Substitutions in a minibinder against a Halobacteriales monoamine oxidase

Target, monoamine oxidase from Halobacteriales: MSSEKDSQGDEGTDTDGDRTGKGDGSEGGVFEAIEVGDSYRTGGRTITDADVMNFAGVSGDFNHLHTDAERMRETAFGGRIAHGMLVLSAATGLIWQTRDDAEREAVVAFYGIDSLRFVAPVFVDDTIYLVVEVIDTESRDPPVANGVVRYAIDVRNQNEETVLACEILSLLR

Starting binder, 69 residues: PEFLASLPPELERFRNDPEFQAWVAYILSRKPTEVTMYEILADAQELGISDAEFRVFYEWFVALRRARR

Folding the sequences together gives this model.
């Protein structure tokens, strides 16, 4: 779903500020403008009770860890926790929301996830954000895509503690 | 160890336990992706740290890690 508008015109402007490595589009498409070391921080998203209950419904995962507040109060966690897969899913949404229209249109596929670790729980009403860094690019021959970008993903809570880490691969034009 | 200066009173029984001291020093030296909260919890249970003590411990530990950044 596209929630952001393009910047103002066509040519003659620089690329996006937060993700700029360099370039103005004269060197090729979106993939070619991406450089290893490019990084950014997303906006935040609060993971609510409604999010957890909706995800339980979609996934079929009604484990007491996510659903039974009274029981969880007495555990080492001290409260209900979000599904790890909900946190990952919300993280991918934050990445998408941060991309501009050109980058969104360049995405051929959400290509893969490597090295996924669930590092710490996300409690109901915690806020998460991501730190994202390009750690590798691999050129591919058209016509399908110009290459694969590998992003290091660090999902953090409101206390700046890592709760989930992975690498996401995008196939881009 | 320096981190013991701020040890919460709920955990005082562990202050002079060399296994506890070595364990805390070890996990402070590791990245969160190398030793996750879930491994820390499992270790704590083997050291005899109760669930109630663990909630206090982990808040303290996170604060130590944050202060070292």
């Amino acid at each position: 779903m596209s929630s952001e508008k393009d910047s103002q015109g066509d040519e003659g402007t620089d690329t996006d500020g937060d993700r700029t490595g360099k370039g103005d589009g004269s060197e090729g498409g979106v993939f070619e403008a991406i450089e290893v070391g490019d990084s950014y921080r997303t906006g935040g998203r609060t993971i609510t009770d409604a999010d957890v209950m909706n995800f339980a419904g979609v996934s079929g995962d009604f484990n007491h860890l996510h659903t039974d507040a009274e029981r969880m109060r007495e555990t080492a966690f001290g409260g209900r926790i979000a599904h790890g897969m909900l946190v990952l899913s919300a993280a991918t949404g934050l990445i998408w929301q941060t991309r501009d229209d050109a980058e969104r249109e360049a995405v051929v596929a959400f290509y893969g996830i490597d090295s996924l670790r669930f590092v710490a729980p996300v409690f109901v009403d915690d806020t998460i954000y991501l730190v994202v860094e390009v750690i590798d690019t691999e050129s591919r021959d058209p016509p399908v895509a110009n290459g694969v970008v590998r992003y290091a993903i660090d999902v953090r809570n409101q206390n700046e503690e890592t709760v989930l880490a992975c690498e996401i691969l995008s196939l881009l034009r | 160890p320096e981190f013991l200066a701020s040890l919460p009173p709920e955990l005082e029984r562990f202050r002079n336990d060399p296994e506890f001291q070595a364990w805390v020093a070890y996990i402070l030296s590791r990245k969160p992706t190398e030793v996750t909260m879930y491994e820390i919890l499992a270790d704590a249970q083997e050291l005899g740290i109760s669930d109630a003590e663990f909630r206090v411990f982990y808040e303290w530990f996170v604060a130590l890690r944050r202060a070292r950044r």

The site was built mainly from three target loops. Binder Met37 and Tyr38, in helix 3, lay against the hydrophobic stretch from target Phe118 to Pro121 and the nearby Phe77, with Met37 making a backbone-to-backbone hydrogen bond to target Val119. Binder Leu41, Asp51, Phe54 and Arg55 gathered around target Thr75 and Ala76. Near the binder's C-terminus, Val62, Arg65 and Arg69 met the acidic target pair Glu160 and Glu161.

All structures and outcomes here were computed, not measured in an assay. Each step was made on the current lead and compared with it.

Step 1, P32F+T36M+R55D, sharply lowered predicted affinity. In the lead, binder loop residues Pro32 and Thr36 sat by target Val119, while Arg55 in helix 4 hydrogen-bonded to the backbone of target Thr75. Aspartate is much shorter and cannot donate that bond, which is one plausible cause. The variant could not be placed reliably, however, and the three effects could not be separated.

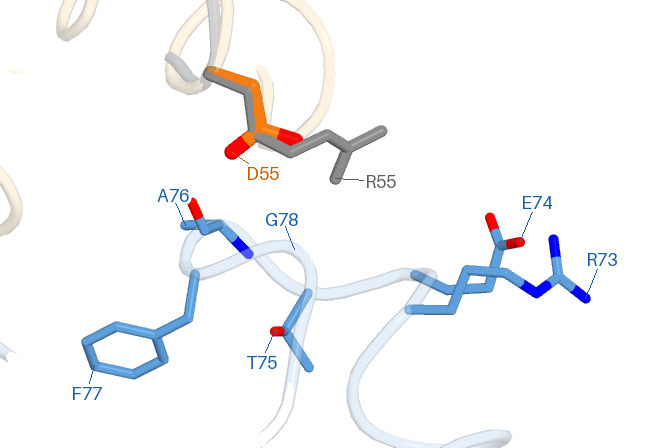
R55D near target Arg73 to Gly78, with the variant laid onto the earlier pose, the old side chain gray, the new one orange and target residues blue. Each close-up shows one of several predicted models, with close polar atoms joined by dashes; a bond that most other predictions lack is treated as absent in the text.

Step 2, D51T+F54K+R65M, was predicted to bind far worse. No dependable binding mode emerged, so only the old contacts of these helix 4 residues offer clues. Binder Asp51 and Phe54 had both rested against target Ala76, and Arg65 had formed a salt bridge with target Glu161. Putting a charge beside the alanine's methyl group and removing an ion pair may both have hurt.

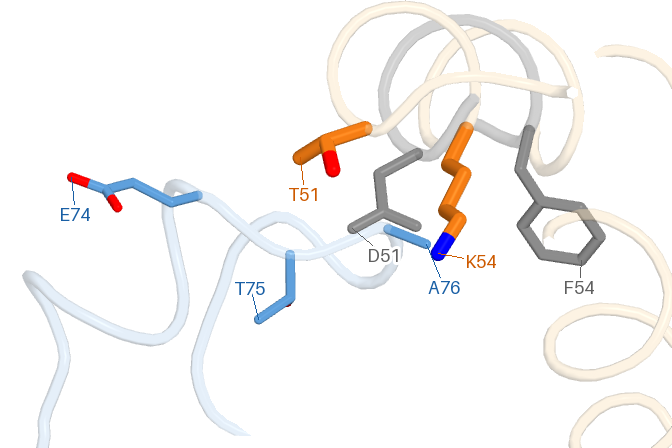
D51T and F54K beside target Glu74, Thr75 and Ala76.

With P32M+D51N in step 3, predicted affinity fell. Binder Met32 made fuller contact with target Val119 and Thr162 than proline had, and Asn51 kept the aspartate's contacts while adding a hydrogen bond to the backbone of target Glu74. Elsewhere, binder Arg66 gained a bond to the backbone of target Asn159, and Arg69 lost its bond to target Glu160. These mostly favorable-looking changes do not explain the decline.

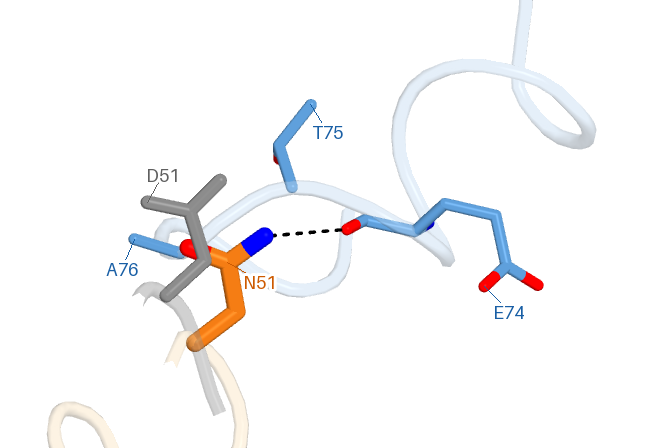
D51N with target Glu74, Thr75 and Ala76.

Step 4 combined L41I+D51Y+R55F, and predicted affinity dropped steeply. All three original binder residues had touched target Ala76, so its surroundings were remodelled at once with a beta-branched side chain and two aromatic rings. Crowding and loss of the arginine's hydrogen bond are reasonable suspects, though the variant's placement was too uncertain to confirm either.

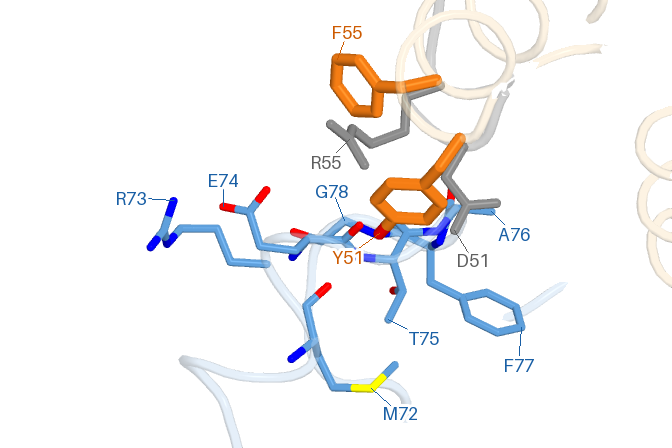
R55F and D51Y, laid onto the earlier pose, beside target Met72 to Gly78.

Step 5 tested R55Y alone, which was predicted to bind much worse. The binder no longer had a convincing position on the target, and here a single substitution was responsible. Tyrosine is large and can donate a hydrogen bond, but its rigid ring probably cannot follow the arginine's path past target Ala76 to the Thr75 backbone.

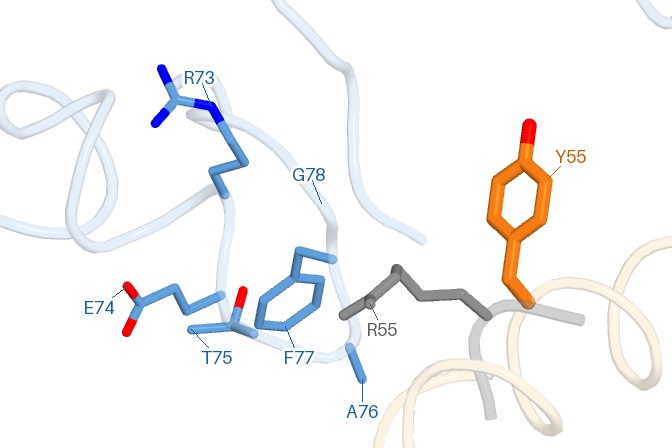
R55Y next to target Arg73 to Gly78.

Predicted affinity fell in step 6, with Y38W+L41H+R55K. Binder Trp38 reached target Ile81 and hydrogen-bonded to the Phe118 backbone, but gave up Val119. Binder His41 added contact with target Phe77, while Met37 lost both Phe77 and Pro121. Binder Lys55 stayed against target Ala76 without bonding to Thr75, suggesting that a positive charge alone does not reproduce what arginine does. The losses apparently outweighed the gains.

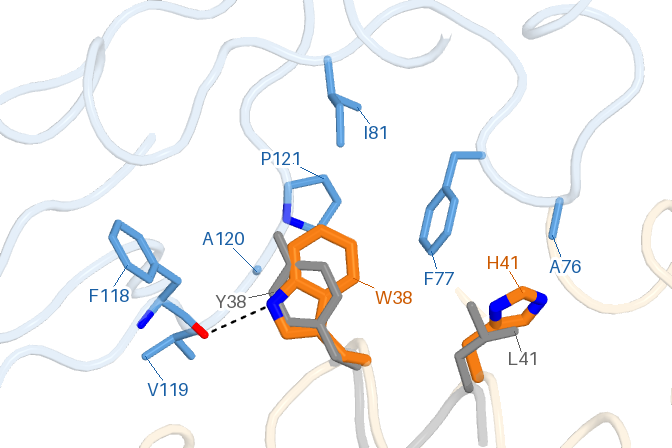
Y38W and L41H among target Ala76, Phe77, Ile81 and Phe118 to Pro121.

Step 7, F54I+Y58F+V62I, was also predicted to bind worse. In helix 4, binder Ile54 and Ile62 still touched target Ala76 and Glu161, respectively, whereas Phe58 lacked even the tyrosine's glancing contact with target Ala120. Binder Leu41 picked up target Phe77, but Met37 again lost Phe77 and Pro121. Conservative changes in one helix may thus have disturbed the seating of its neighbor.

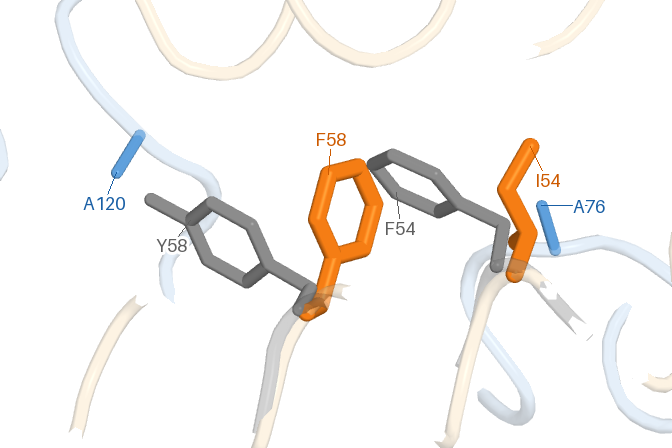
F54I and Y58F with target Ala76 and Ala120.

R55E+R65Y, in step 8, brought a large fall in predicted affinity. The two binder arginines had held separate target loops, through the hydrogen bond to Thr75 and the salt bridge to Glu161. Glutamate cannot donate the first and tyrosine cannot form the second, which may be why no trustworthy complex was obtained.

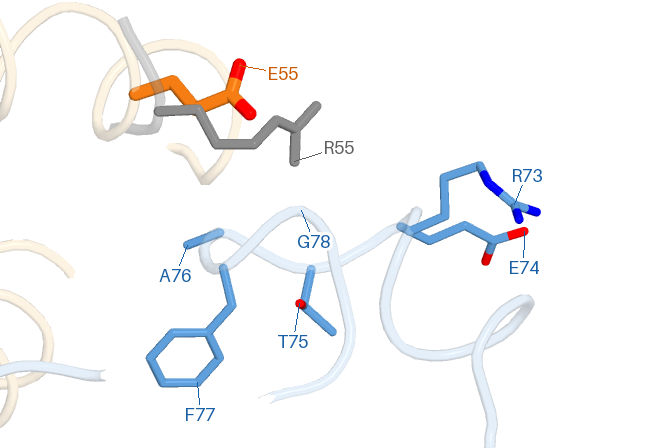
R55E alongside target Arg73 to Gly78.

Step 9 isolated D51Y, and predicted affinity fell. The variant's position on the target was uncertain, although the penalty was smaller than in step 4, which included the same substitution. Binder Asp51 had fitted against target Thr75 and Ala76, where a bulky ring may be hard to accommodate or the negative charge may be useful.

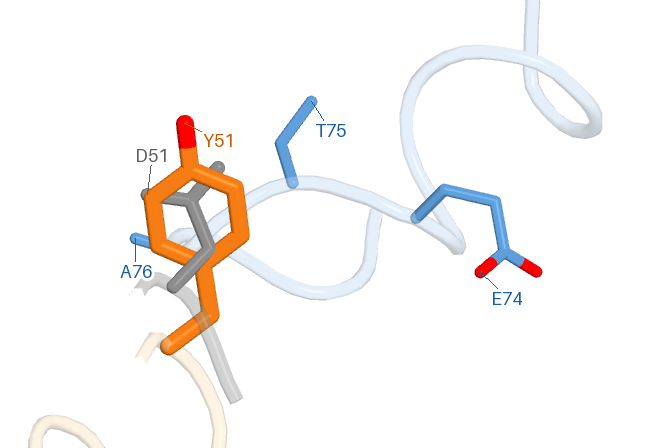
D51Y near target Glu74, Thr75 and Ala76.

Step 10, Y38I+R55F, was predicted to bind far worse. There was no reliable arrangement to inspect, but binder Tyr38 had spread across target Phe77 and Phe118 to Pro121, a surface isoleucine is probably too small to cover. Since replacing Arg55 alone had already been very costly, the share due to Y38I remained unknown.

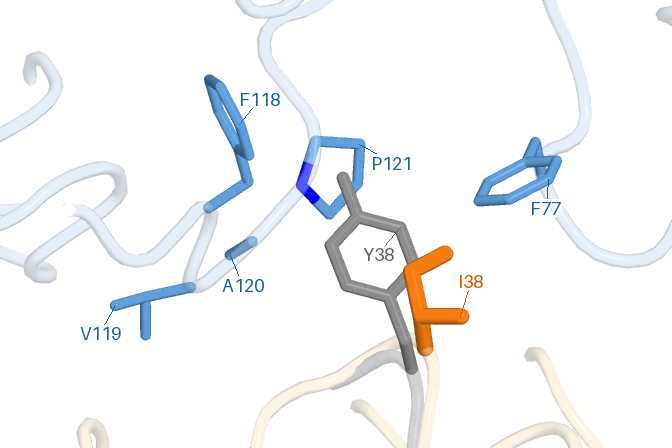
Y38I facing target Phe77 and Phe118 to Pro121.

With T33V+E59K in step 11, predicted affinity rose, and this variant replaced the starting design as the current lead. Binder Val33, in a loop, only grazed target Arg117, Val119 and Ala165, as threonine had, and position 59 in helix 4 made no lasting contact before or after. The gains appeared next door: binder Pro32 settled against target Thr162, and Tyr58 contacted and hydrogen-bonded to target Glu161. The benefit was probably indirect, perhaps helped by a more positive helix near the acidic loop, and cannot be assigned to either substitution.

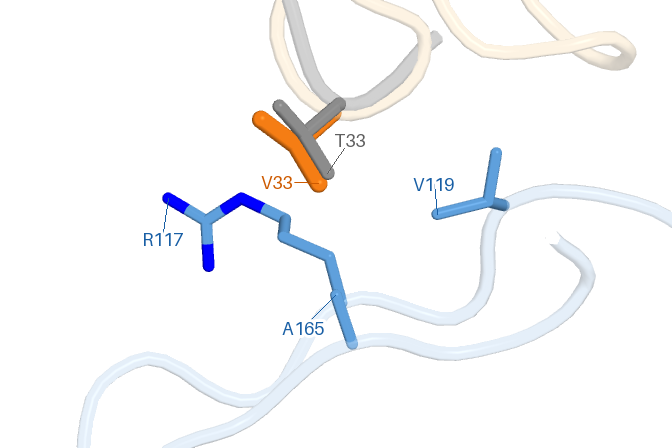
T33V with target Arg117, Val119 and Ala165.

Step 12, Y38Q+R66N, lowered predicted affinity. Binder Gln38 kept none of the tyrosine's contacts with target Phe77, Val119, Ala120 and Pro121, consistent with a polar amide being a poor match for that hydrophobic patch. In helix 4, binder Arg66 had formed a salt bridge with target Glu160 in the current lead, and Asn66 traded it for a hydrogen bond to the Asn159 backbone. Either loss could have mattered.

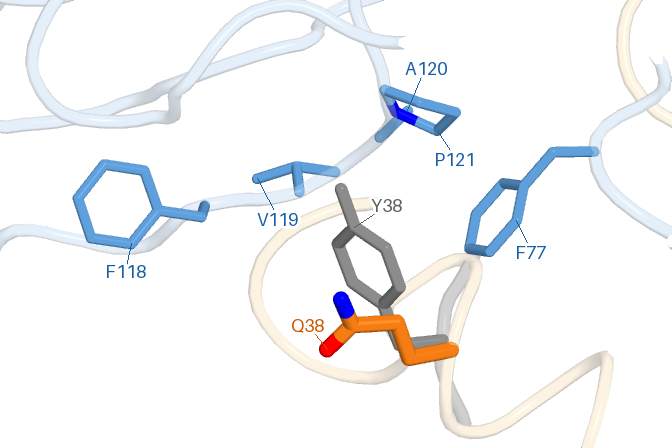
Y38Q facing target Phe77 and Phe118 to Pro121.

Step 13, I49M, left predicted affinity about the same and was not kept. Neither side chain at this binder loop position engaged the target consistently. A backbone hydrogen bond appeared between binder Val33 and target Arg117, while binder Arg69 lost its bond to the target Glu160 backbone, possibly an even trade.

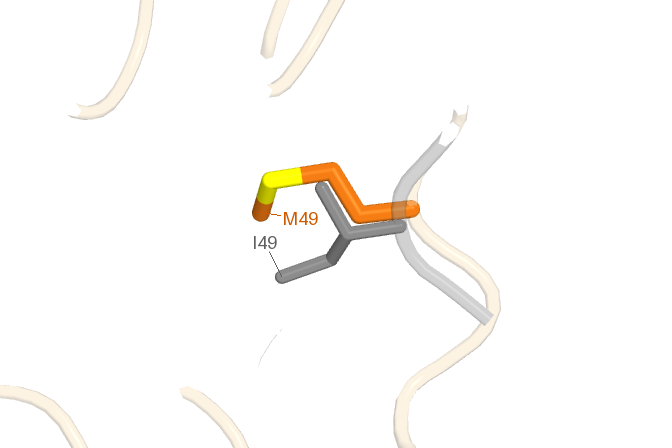
I49M, with no target residue close enough to be drawn.

For D51S+R55K+R65M, step 14, predicted affinity fell a long way. The variant could not be positioned with any certainty. Binder Arg65 no longer had a stable target contact in the current lead, so suspicion falls more on positions 51 and 55, which together held target Thr75 and Ala76. Lysine at 55 had already failed to preserve the backbone hydrogen bond in step 6.

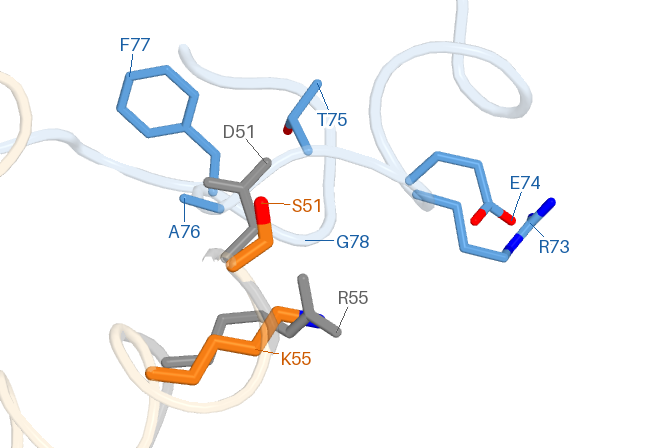
R55K and D51S beside target Arg73 to Gly78.

Step 15, L41I+Y58D+R66N, was predicted to bind worse. Binder Ile41 touched target Phe77 instead of Ala76, and Met37 lost its own contact with Phe77. Binder Asp58 gave up the hydrogen bond to target Glu161, while Asn66 lost the salt bridge to Glu160 and merely brushed Asn159. Both substitutions also made helix 4 more negative, which would be expected to suit the acidic target loop poorly.

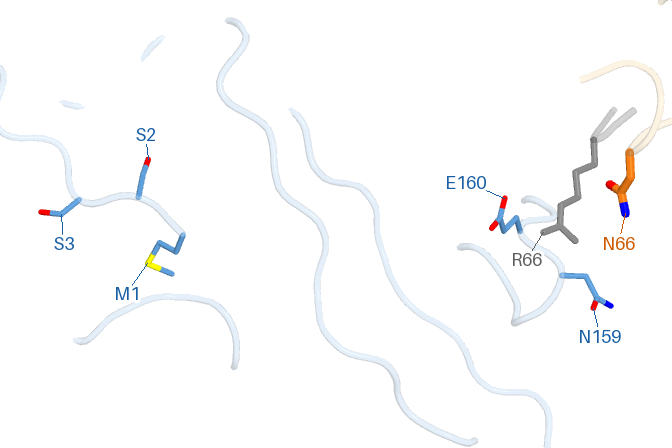
R66N with target Asn159, Glu160 and Met1 to Ser3.

Step 16, E39D+L41A+A42E, was predicted to bind better and became the current lead. Of these helix 3 positions, 39 and 42 had no persistent target contact in either version. Binder Ala41 touched target Phe77 rather than Ala76. Although binder Met37 lost Phe77, Phe54 and Tyr58 both gained it, and Tyr58 also reached target Pro121. The smaller residue at 41 may have let helix 4 close in on the target's aromatic ring, but L41A was never tested alone.

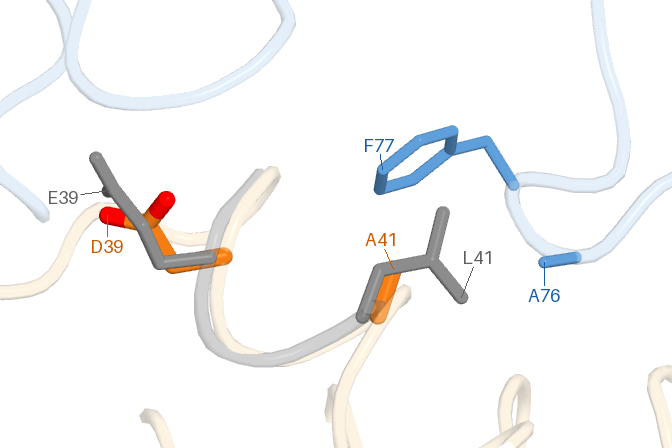
L41A and E39D with target Ala76 and Phe77.

Y58R in step 17 raised predicted affinity and was carried forward. Binder Arg58 lay against target Phe123, giving up the tyrosine's contacts with Phe77, Pro121 and Glu161, hydrogen bond included. Binder Thr36 also lost contact with target Arg117. Arginine can interact favorably with an aromatic ring, and its charge may complement the acidic loop. That reading fits the declines with phenylalanine and aspartate at 58, though both came with other substitutions.

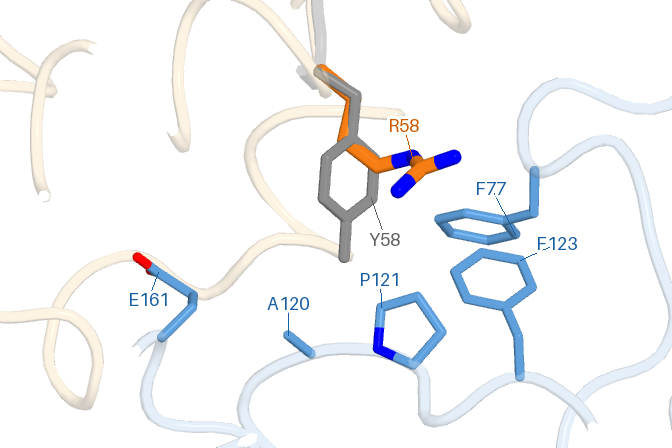
Y58R among target Phe77, Ala120, Pro121, Phe123 and Glu161.

Step 18, S6T+Q45K, made no appreciable difference to predicted affinity, so the current lead stayed. Binder positions 6, in helix 1, and 45, in helix 3, had no regular contact with the target before or after. Extra positive charge evidently did not bring an automatic benefit.

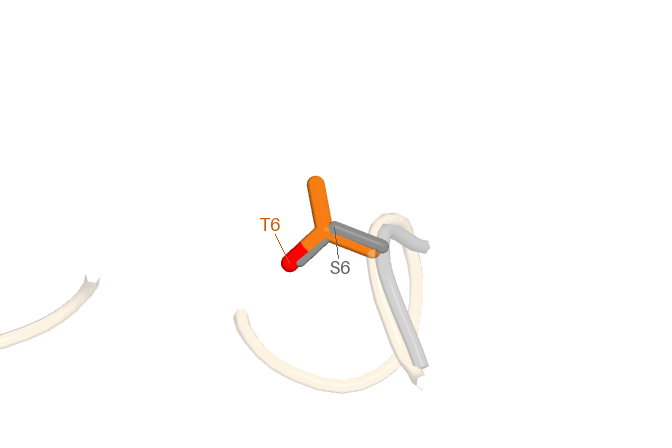
S6T, with no target residue near enough to be shown.

The best design came from step 17. It carried T33V+E39D+L41A+A42E+Y58R+E59K, had a confidently modelled interface, and was predicted to bind far better than the starting binder.

Final sequence: PEFLASLPPELERFRNDPEFQAWVAYILSRKPVEVTMYDIAEDAQELGISDAEFRVFRKWFVALRRARR

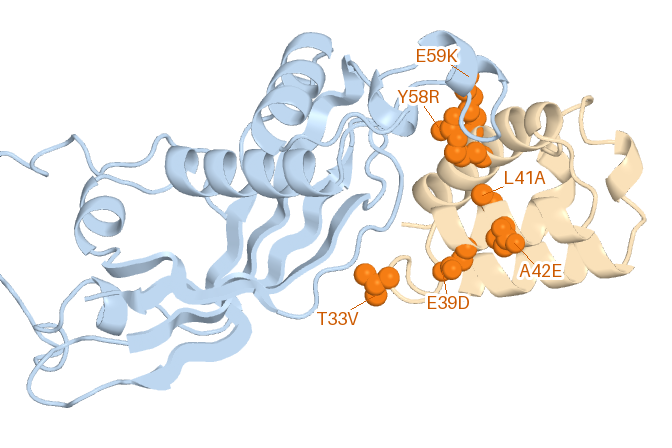
The whole final complex, with the target pale blue, the binder pale orange and side chains that differ from the start as orange spheres.

The predictions favor a binder that holds all three parts of this site. At target Thr75 to Gly78, the clearest preference is for binder Arg55, with its long reach and hydrogen bond to the backbone. Every variant that replaced it was predicted to bind worse, usually far worse. Beside it, the favored residues are a compact Asp51 and an aromatic Phe54, and a small residue at 41 may ease access to target Phe77.

On the hydrophobic stretch from target Phe118 to Pro121, the predictions favor keeping the backbone hydrogen bond of binder Met37 and the broad ring of Tyr38, although replacements for that tyrosine were only tried in combination. Toward target Phe123 and the acidic Glu160 and Glu161, they favor a positively charged helix 4 and tail, with binder Arg58 against the ring, Val62 against Glu161, and Arg66 and Arg69 at Glu160.

They argue against bulk at binder position 51, smaller or nonaromatic residues at 38, and making helix 4 more negative near the acidic loop. They also caution against judging a design by its added contacts: step 3 gained several while predicted affinity fell, and step 17 gave several up while it rose.